Engineer: The target is a MobA-like NTP transferase domain-containing protein from Aureimonas.

Target sequence: MPPEVVAVVLAAGRSSRTAPHHKLLARYDDVPQIVRIIRRLAASRLAGIVTVLGHDADRLRPLIEELPTRILVNPDHEGGLSGSVKMGFAAGMPADGVMMVPADMPLLDTADIDALIAAFLPGTVVAATDRSAMRNPVILPASMAAAVETLSGDTGARRLIRDYAPIRLVELGATASCDIDTVEAILSTGGHLPKG

Starting nanobody sequence: EVQLLESGGGLVQPGGSLRLSCAASGFEFELFAMSWVRQAPGKGPEWVSGINAAGTNKYYADSVKGRFTISRDNSKNTLYLQMNSLRAEDTAVYYCARARDWGGPPDFKYRGQGTLVTVSS

Analyst: All the structures and outcomes we discuss are predictions from a structural model, plausible but unconfirmed by measurement.

Engineer: With P105R in CDR3, is the binder predicted to become less sticky toward the target?

Analyst: Yes, far less sticky in the prediction. The binder's P105 has no stable contact with the target, yet with arginine there the nanobody cannot be placed reliably. Proline may be holding CDR3 in a useful shape. The starting design stays.

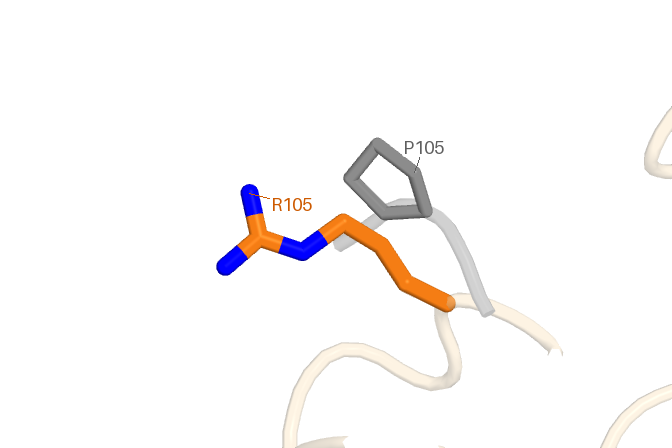
P105R, with no target residue near enough to draw; close-ups show the old side chain in gray, the new one in orange and target residues in blue. These views use one predicted model apiece and draw its polar contacts as dashes; the text follows the consensus of the predictions, so the two can differ.

Engineer: Does G103L, also in CDR3, make the modelled association less stable?

Analyst: Yes, it is predicted to be less stable. The binder's G103 makes no lasting contact, and the leucine variant has no dependable position on the target, so the contacts offer no explanation. Glycine is kept.

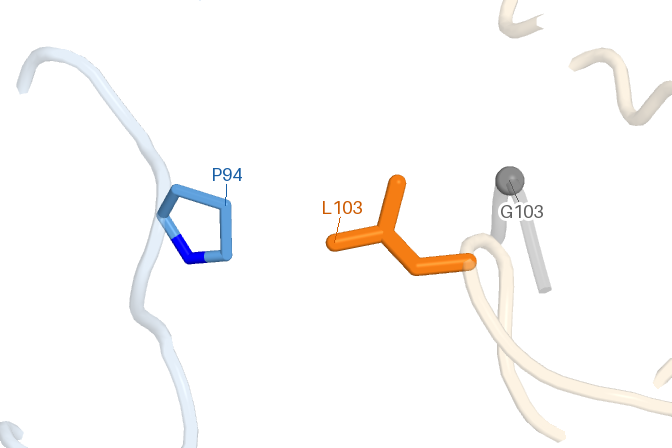
G103L, shown with target residue P94.

Engineer: Is predicted binding lost with A54S and N57H in CDR2, together with F108Y in CDR3?

Analyst: No, a gain is predicted, and this becomes the best design so far. The binder's N57 only grazes the target's P2, P3, E4, R45 and A47, whereas H57 rests against E4 and A47. At binder position 54, alanine's packing against target R45 gives way to serine's light touch on S44 and R45. Neither aromatic residue at binder position 108 engages the target steadily. The broad histidine ring may fit this surface better, but this variant cannot separate the three mutations.

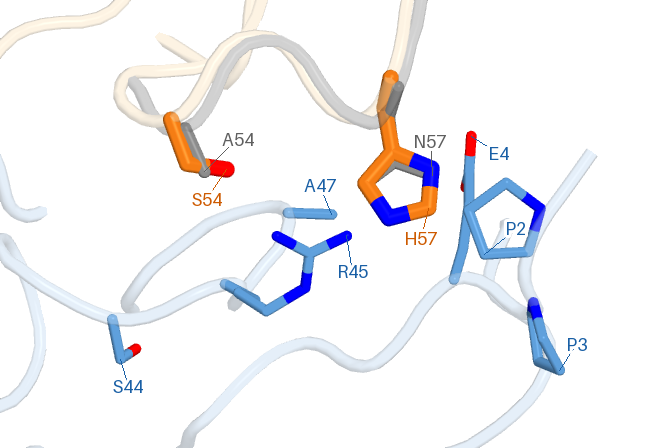
N57H and A54S, with target residues P2, P3, E4, S44, R45 and A47.

Engineer: Any expected binding benefit from adding E30S, K58T and R100K?

Analyst: Yes, a predicted benefit, and all three are carried forward. Before and after, binder position 30 in CDR1 just brushes target A42, position 58 in CDR2 just brushes target M1, and position 100 in CDR3 has no consistent partner. The binder's F32 even loses its packing against target L67. These contacts do not account for the gain.

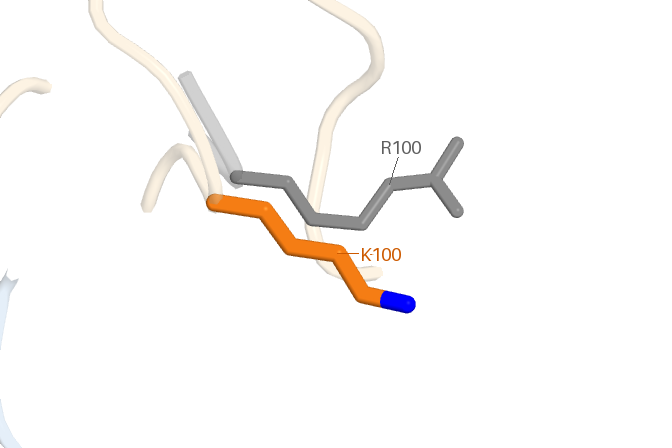
R100K, with no target residue close enough to show.

Engineer: Any predicted binding penalty from L31W in CDR1 with D101N and W102I in CDR3?

Analyst: Yes, a large predicted penalty, so none is kept. The binder's W102 lies across the target's V6, A47, G48, V50, R70 and G92, a mostly nonpolar patch, while isoleucine hardly reaches A47. D101N removes the charge behind a salt bridge to target R70. L31W shifts packing from target A42 and A43 to R39 and A42, and the binder's E28 loses its salt bridge to R39. New links from binder K100 to the target's E65 backbone and from binder K109 to target E66 do not compensate. Any of the three mutations could contribute.

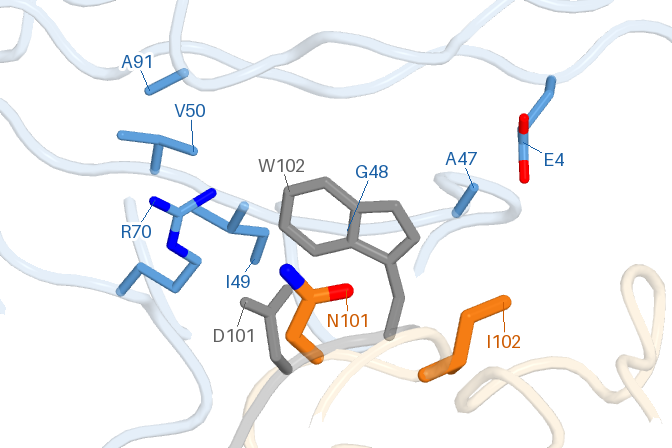
W102I and D101N, with target residues including A47, G48, V50 and R70.

Engineer: Compared with the best design so far, does P105R on this newer background improve predicted binding?

Analyst: No, predicted binding declines sharply, and proline stays. Neither residue at binder position 105 holds a contact with the target. A second large loss supports the inference that this position matters indirectly, perhaps through the shape of the loop.

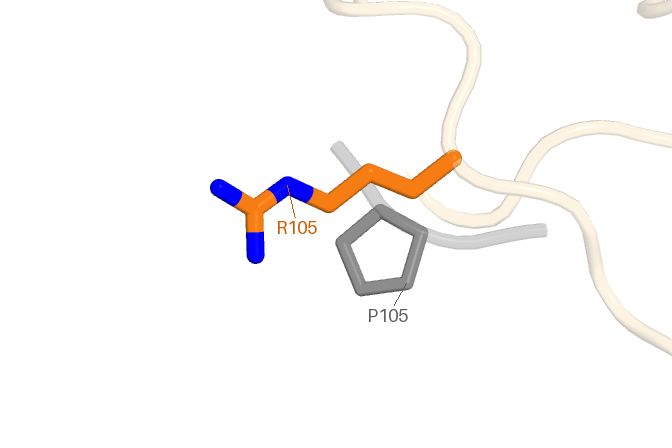
P105R, with no target residue within drawing range.

Engineer: And with G103L on this background, does the modelled binder become less sticky?

Analyst: No, it is predicted to be about equally sticky. Leucine leans on the target's P94, where glycine had no firm contact, but the added nonpolar contact brings no net benefit, so the binder keeps G103. The same mutation was harmful earlier, which suggests that its effect depends on the surrounding sequence.

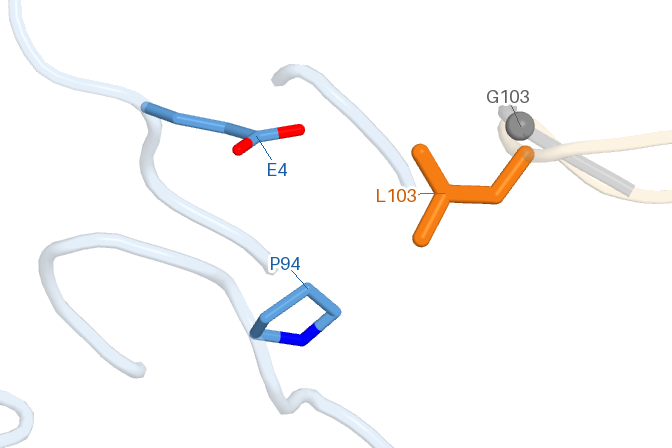
G103L, with target residues E4 and P94.

Engineer: Does S54G in CDR2 make the computed association less stable?

Analyst: Yes, much less stable in the prediction, so serine remains. The binder's S54 only skims target S44 and R45, yet the glycine variant has no trustworthy placement. Such faint contacts hardly explain the loss. Since alanine and serine both allow a defined interface, glycine may make CDR2 too flexible.

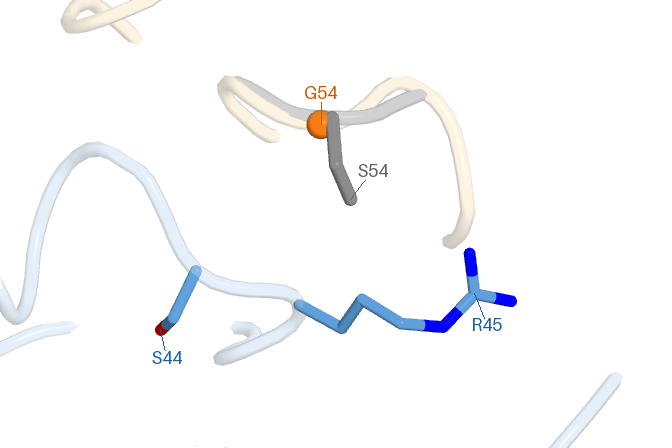
S54G, with the variant laid onto the earlier design's pose beside target residues S44 and R45.

Engineer: Is predicted binding lost with W102Y in CDR3?

Analyst: No, it is predicted to be preserved. Tyrosine gives up most of tryptophan's nonpolar patch, but it sits against target A47 and E4 and hydrogen-bonds to E4. Meanwhile, binder F32 regains target L67, and binder K100 hydrogen-bonds to the backbone of target E65 and L67. These gains may offset the smaller ring's reduced coverage. With no overall advantage, W102 stays.

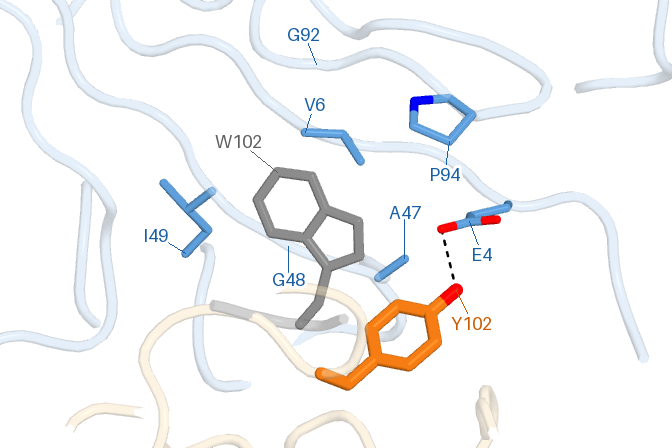
W102Y, with target residues including E4, V6, A47 and G48.

Engineer: Any expected binding benefit from E28D in CDR1?

Analyst: None. It is a serious predicted liability, and glutamate is retained. The binder's E28 forms a salt bridge with target R39, while aspartate finds no lasting partner. The charge is the same, but the side chain is one methylene shorter and probably cannot reach. Added packing of binder F32 against target L67 and binder Y110 against target E66 does not make up for it.

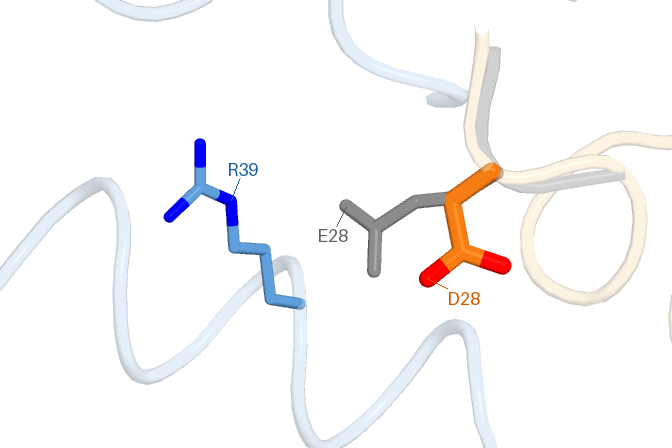
E28D, with target residue R39.

Engineer: Any predicted binding penalty from H57N, which restores the starting residue in CDR2?

Analyst: Yes, a penalty is predicted, so histidine stays. In the best design so far, binder H57 hydrogen-bonds to the backbone of target P2 and P3 and lies against E4 and A47. Asparagine makes only glancing contact with target P2, E4, R45 and A47. This reversal isolates histidine's contribution, which plausibly comes from combining polar atoms with a flat packing surface.

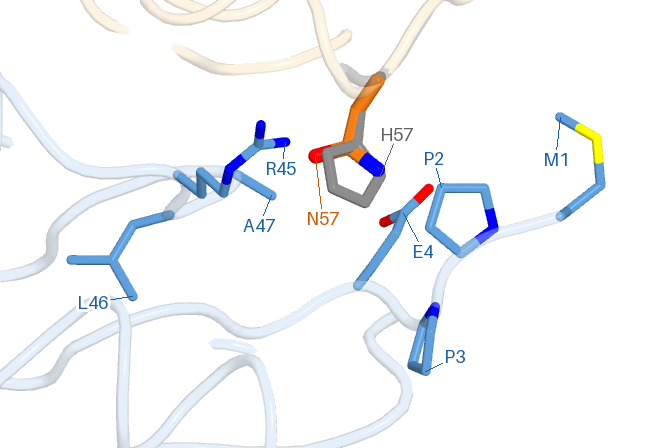
H57N, with target residues including P2, P3, E4 and A47.

Engineer: Against the best design so far, does N52L in CDR2 improve modelled binding?

Analyst: No, modelled binding declines, and asparagine is kept. Both side chains sit against target A47, but leucine cannot make asparagine's hydrogen bond to the backbone of target L46. Binder H57 gains packing against target P2 while losing its bond to P3 and its packing against A47, and binder R98 loses its salt bridge to target E66. The asparagine bond may help align the wider interface.

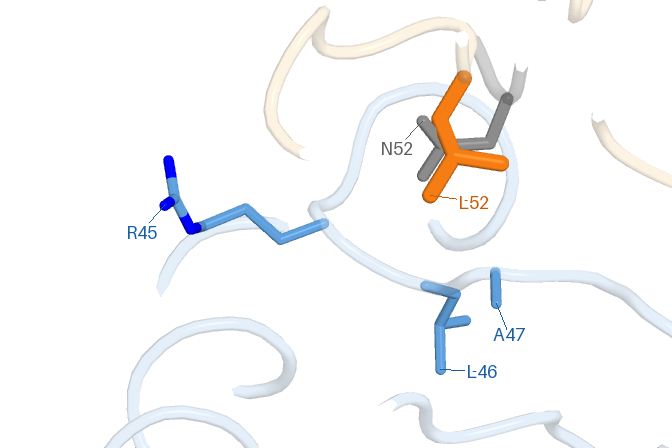
N52L, with target residues R45, L46 and A47.

Engineer: With A33P in CDR1, is the binder expected to become less sticky?

Analyst: No, it is predicted to become stickier, making this the best design so far. Alanine has no persistent contact, and proline only brushes target P68. However, neighbouring binder F32 now settles against target E66 and L67, and binder K100 gains a hydrogen bond to the target's E65 backbone. Proline restricts the backbone, so it may hold F32 in a better position.

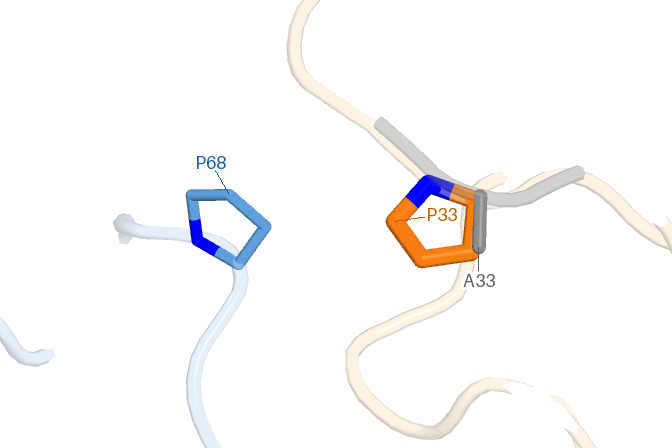
A33P, with target residue P68.

Engineer: Does A99T in CDR3 make the predicted association less stable?

Analyst: No, the association is predicted to become more stable, and T99 is carried forward. Neither alanine nor threonine contacts the target consistently, but nearby binder D101 gains packing against target R70. The branched threonine might adjust how CDR3 sits, though the contacts give only that hint.

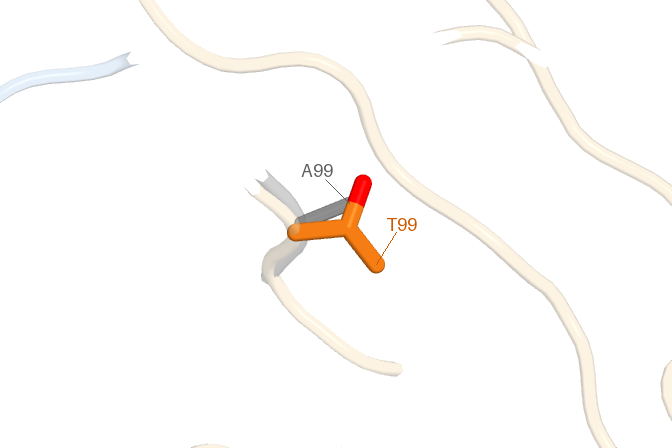
A99T, with no target residue near enough to appear.

Engineer: Is computed binding lost with F32Y in CDR1?

Analyst: No, computed binding is preserved. The binder's F32 lies against target E66, L67 and P68. Tyrosine keeps the packing with L67 and P68 and instead meets E66 through a hydrogen bond to its backbone. Either aromatic ring seems to suit this surface, and F32 stays.

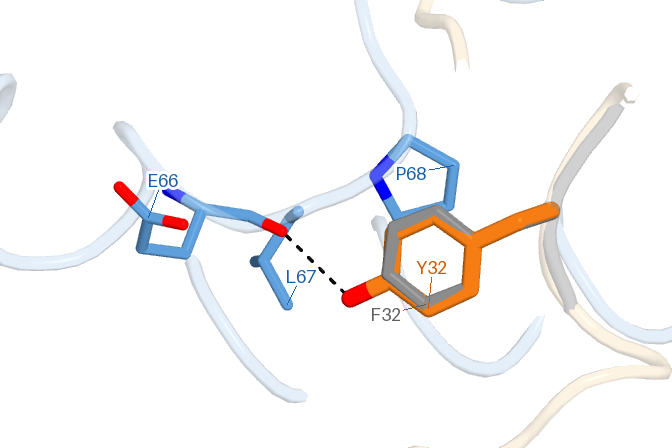
F32Y, with target residues E66, L67 and P68.

Engineer: Any expected binding benefit from L31I in CDR1 with N52R and T56S in CDR2?

Analyst: None. The combination is a predicted liability and is dropped. Binder I31 covers target A42 and A43 as leucine does. N52R keeps the packing against target A47 but moves the backbone hydrogen bond from L46 to A47. T56S exchanges faint contacts with target M1, P2 and R45 for closer packing against R45, and binder K100 loses its packing against target T69. Arginine may be too long for asparagine's site, but the cause is not isolated.

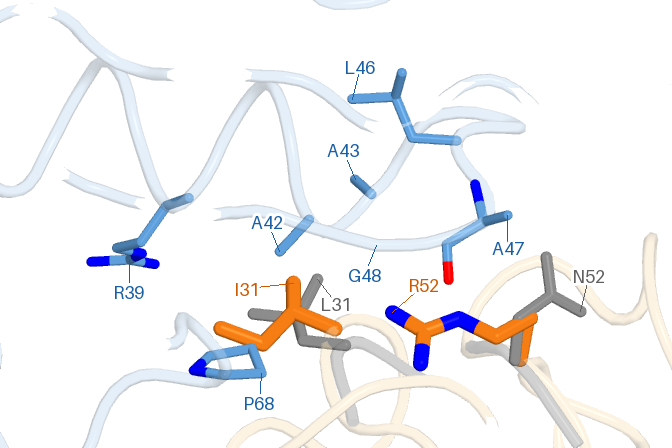
L31I and N52R, with target residues including A42, A43, L46 and A47.

Engineer: Any predicted binding penalty from F32L in CDR1 with R98N and W102M in CDR3?

Analyst: Yes, a heavy predicted penalty, so the best design so far is unchanged. Binder L32 retains only P68 of the target's E66 to P68 stretch. R98N removes the salt bridge to target E66, and binder Y110 loses its hydrogen bond to that same glutamate. Methionine at binder position 102 merely grazes target A47, leaving tryptophan's patch largely uncovered. Binder P33 sits more firmly against target P68, but the combined loss of aromatic and charged contacts probably outweighs that.

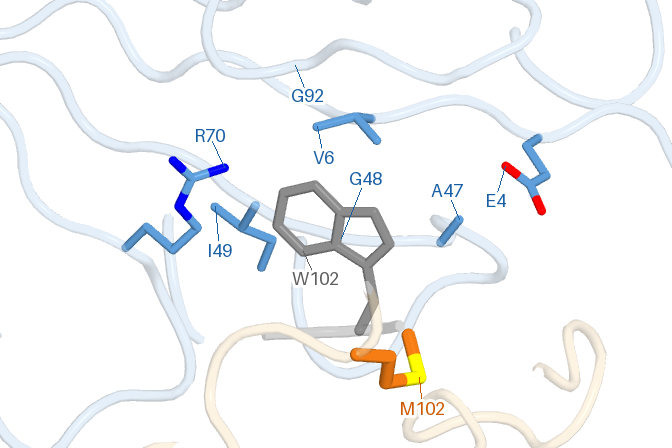
W102M, with target residues including V6, A47, G48 and R70.

Engineer: Compared with the best design so far, does P33E in CDR1 improve predicted binding?

Analyst: No, predicted binding falls steeply, and proline stays. Its light touch on target P68 is replaced by glutamate's equally light touch on A47 and G48. Binder W102 gains a hydrogen bond to the target's A91 backbone, but target R70 loses both its packing with W102 and its salt bridge with binder D101. Binder K100 also comes off target T69. Alanine and proline are both small and uncharged, so a longer, charged side chain here may disturb CDR3.

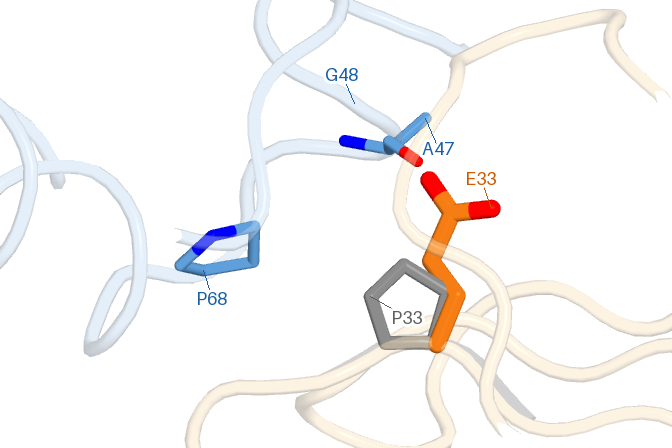
P33E, with target residues A47, G48 and P68.

Engineer: Which design is best overall?

Analyst: The one carrying E30S, A33P, A54S, N57H, K58T, A99T, R100K and F108Y. It is predicted to bind far better than the starting design, and its interface is modelled with confidence.

Final sequence: EVQLLESGGGLVQPGGSLRLSCAASGFEFSLFPMSWVRQAPGKGPEWVSGINASGTHTYYADSVKGRFTISRDNSKNTLYLQMNSLRAEDTAVYYCARTKDWGGPPDYKYRGQGTLVTVSS

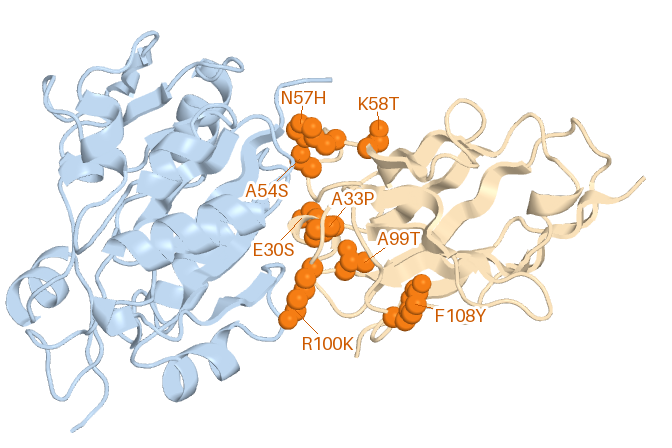
The whole final complex, with the target in pale blue, the binder in pale orange and side chains that differ from the start as orange spheres.

Engineer: What does this target want from a binder?

Analyst: The predictions favor aromatic rings at binder positions 32 and 102. F32 covers target E66 to P68, and W102 covers target V6, A47, G48, V50 and R70. Tyrosine serves about as well at either position. Binder L31 adds nonpolar contact with target A42 and A43.

Around these, they favor complementary charges with enough reach. In the final model, binder E28 pairs with target R39, binder D101 with target R70, binder K100 with target E65, and binder R98 and K109 with target E66, which also hydrogen-bonds to binder Y110. In CDR2 they favor hydrogen bonds to the target's backbone, from binder N52 to L46 and from binder H57 to P2 and P3, while binder Y59 bonds to target E4. Binder residues with little direct contact matter too: P33, S54, T99 and P105 are preferred, possibly for loop shape.

The predictions argue against shortening binder E28, or placing glutamate at 33, leucine at 52, glycine at 54, asparagine at 57 or arginine at 105. Nonaromatic residues at binder positions 32 and 102 also look risky, although they appear only alongside other mutations.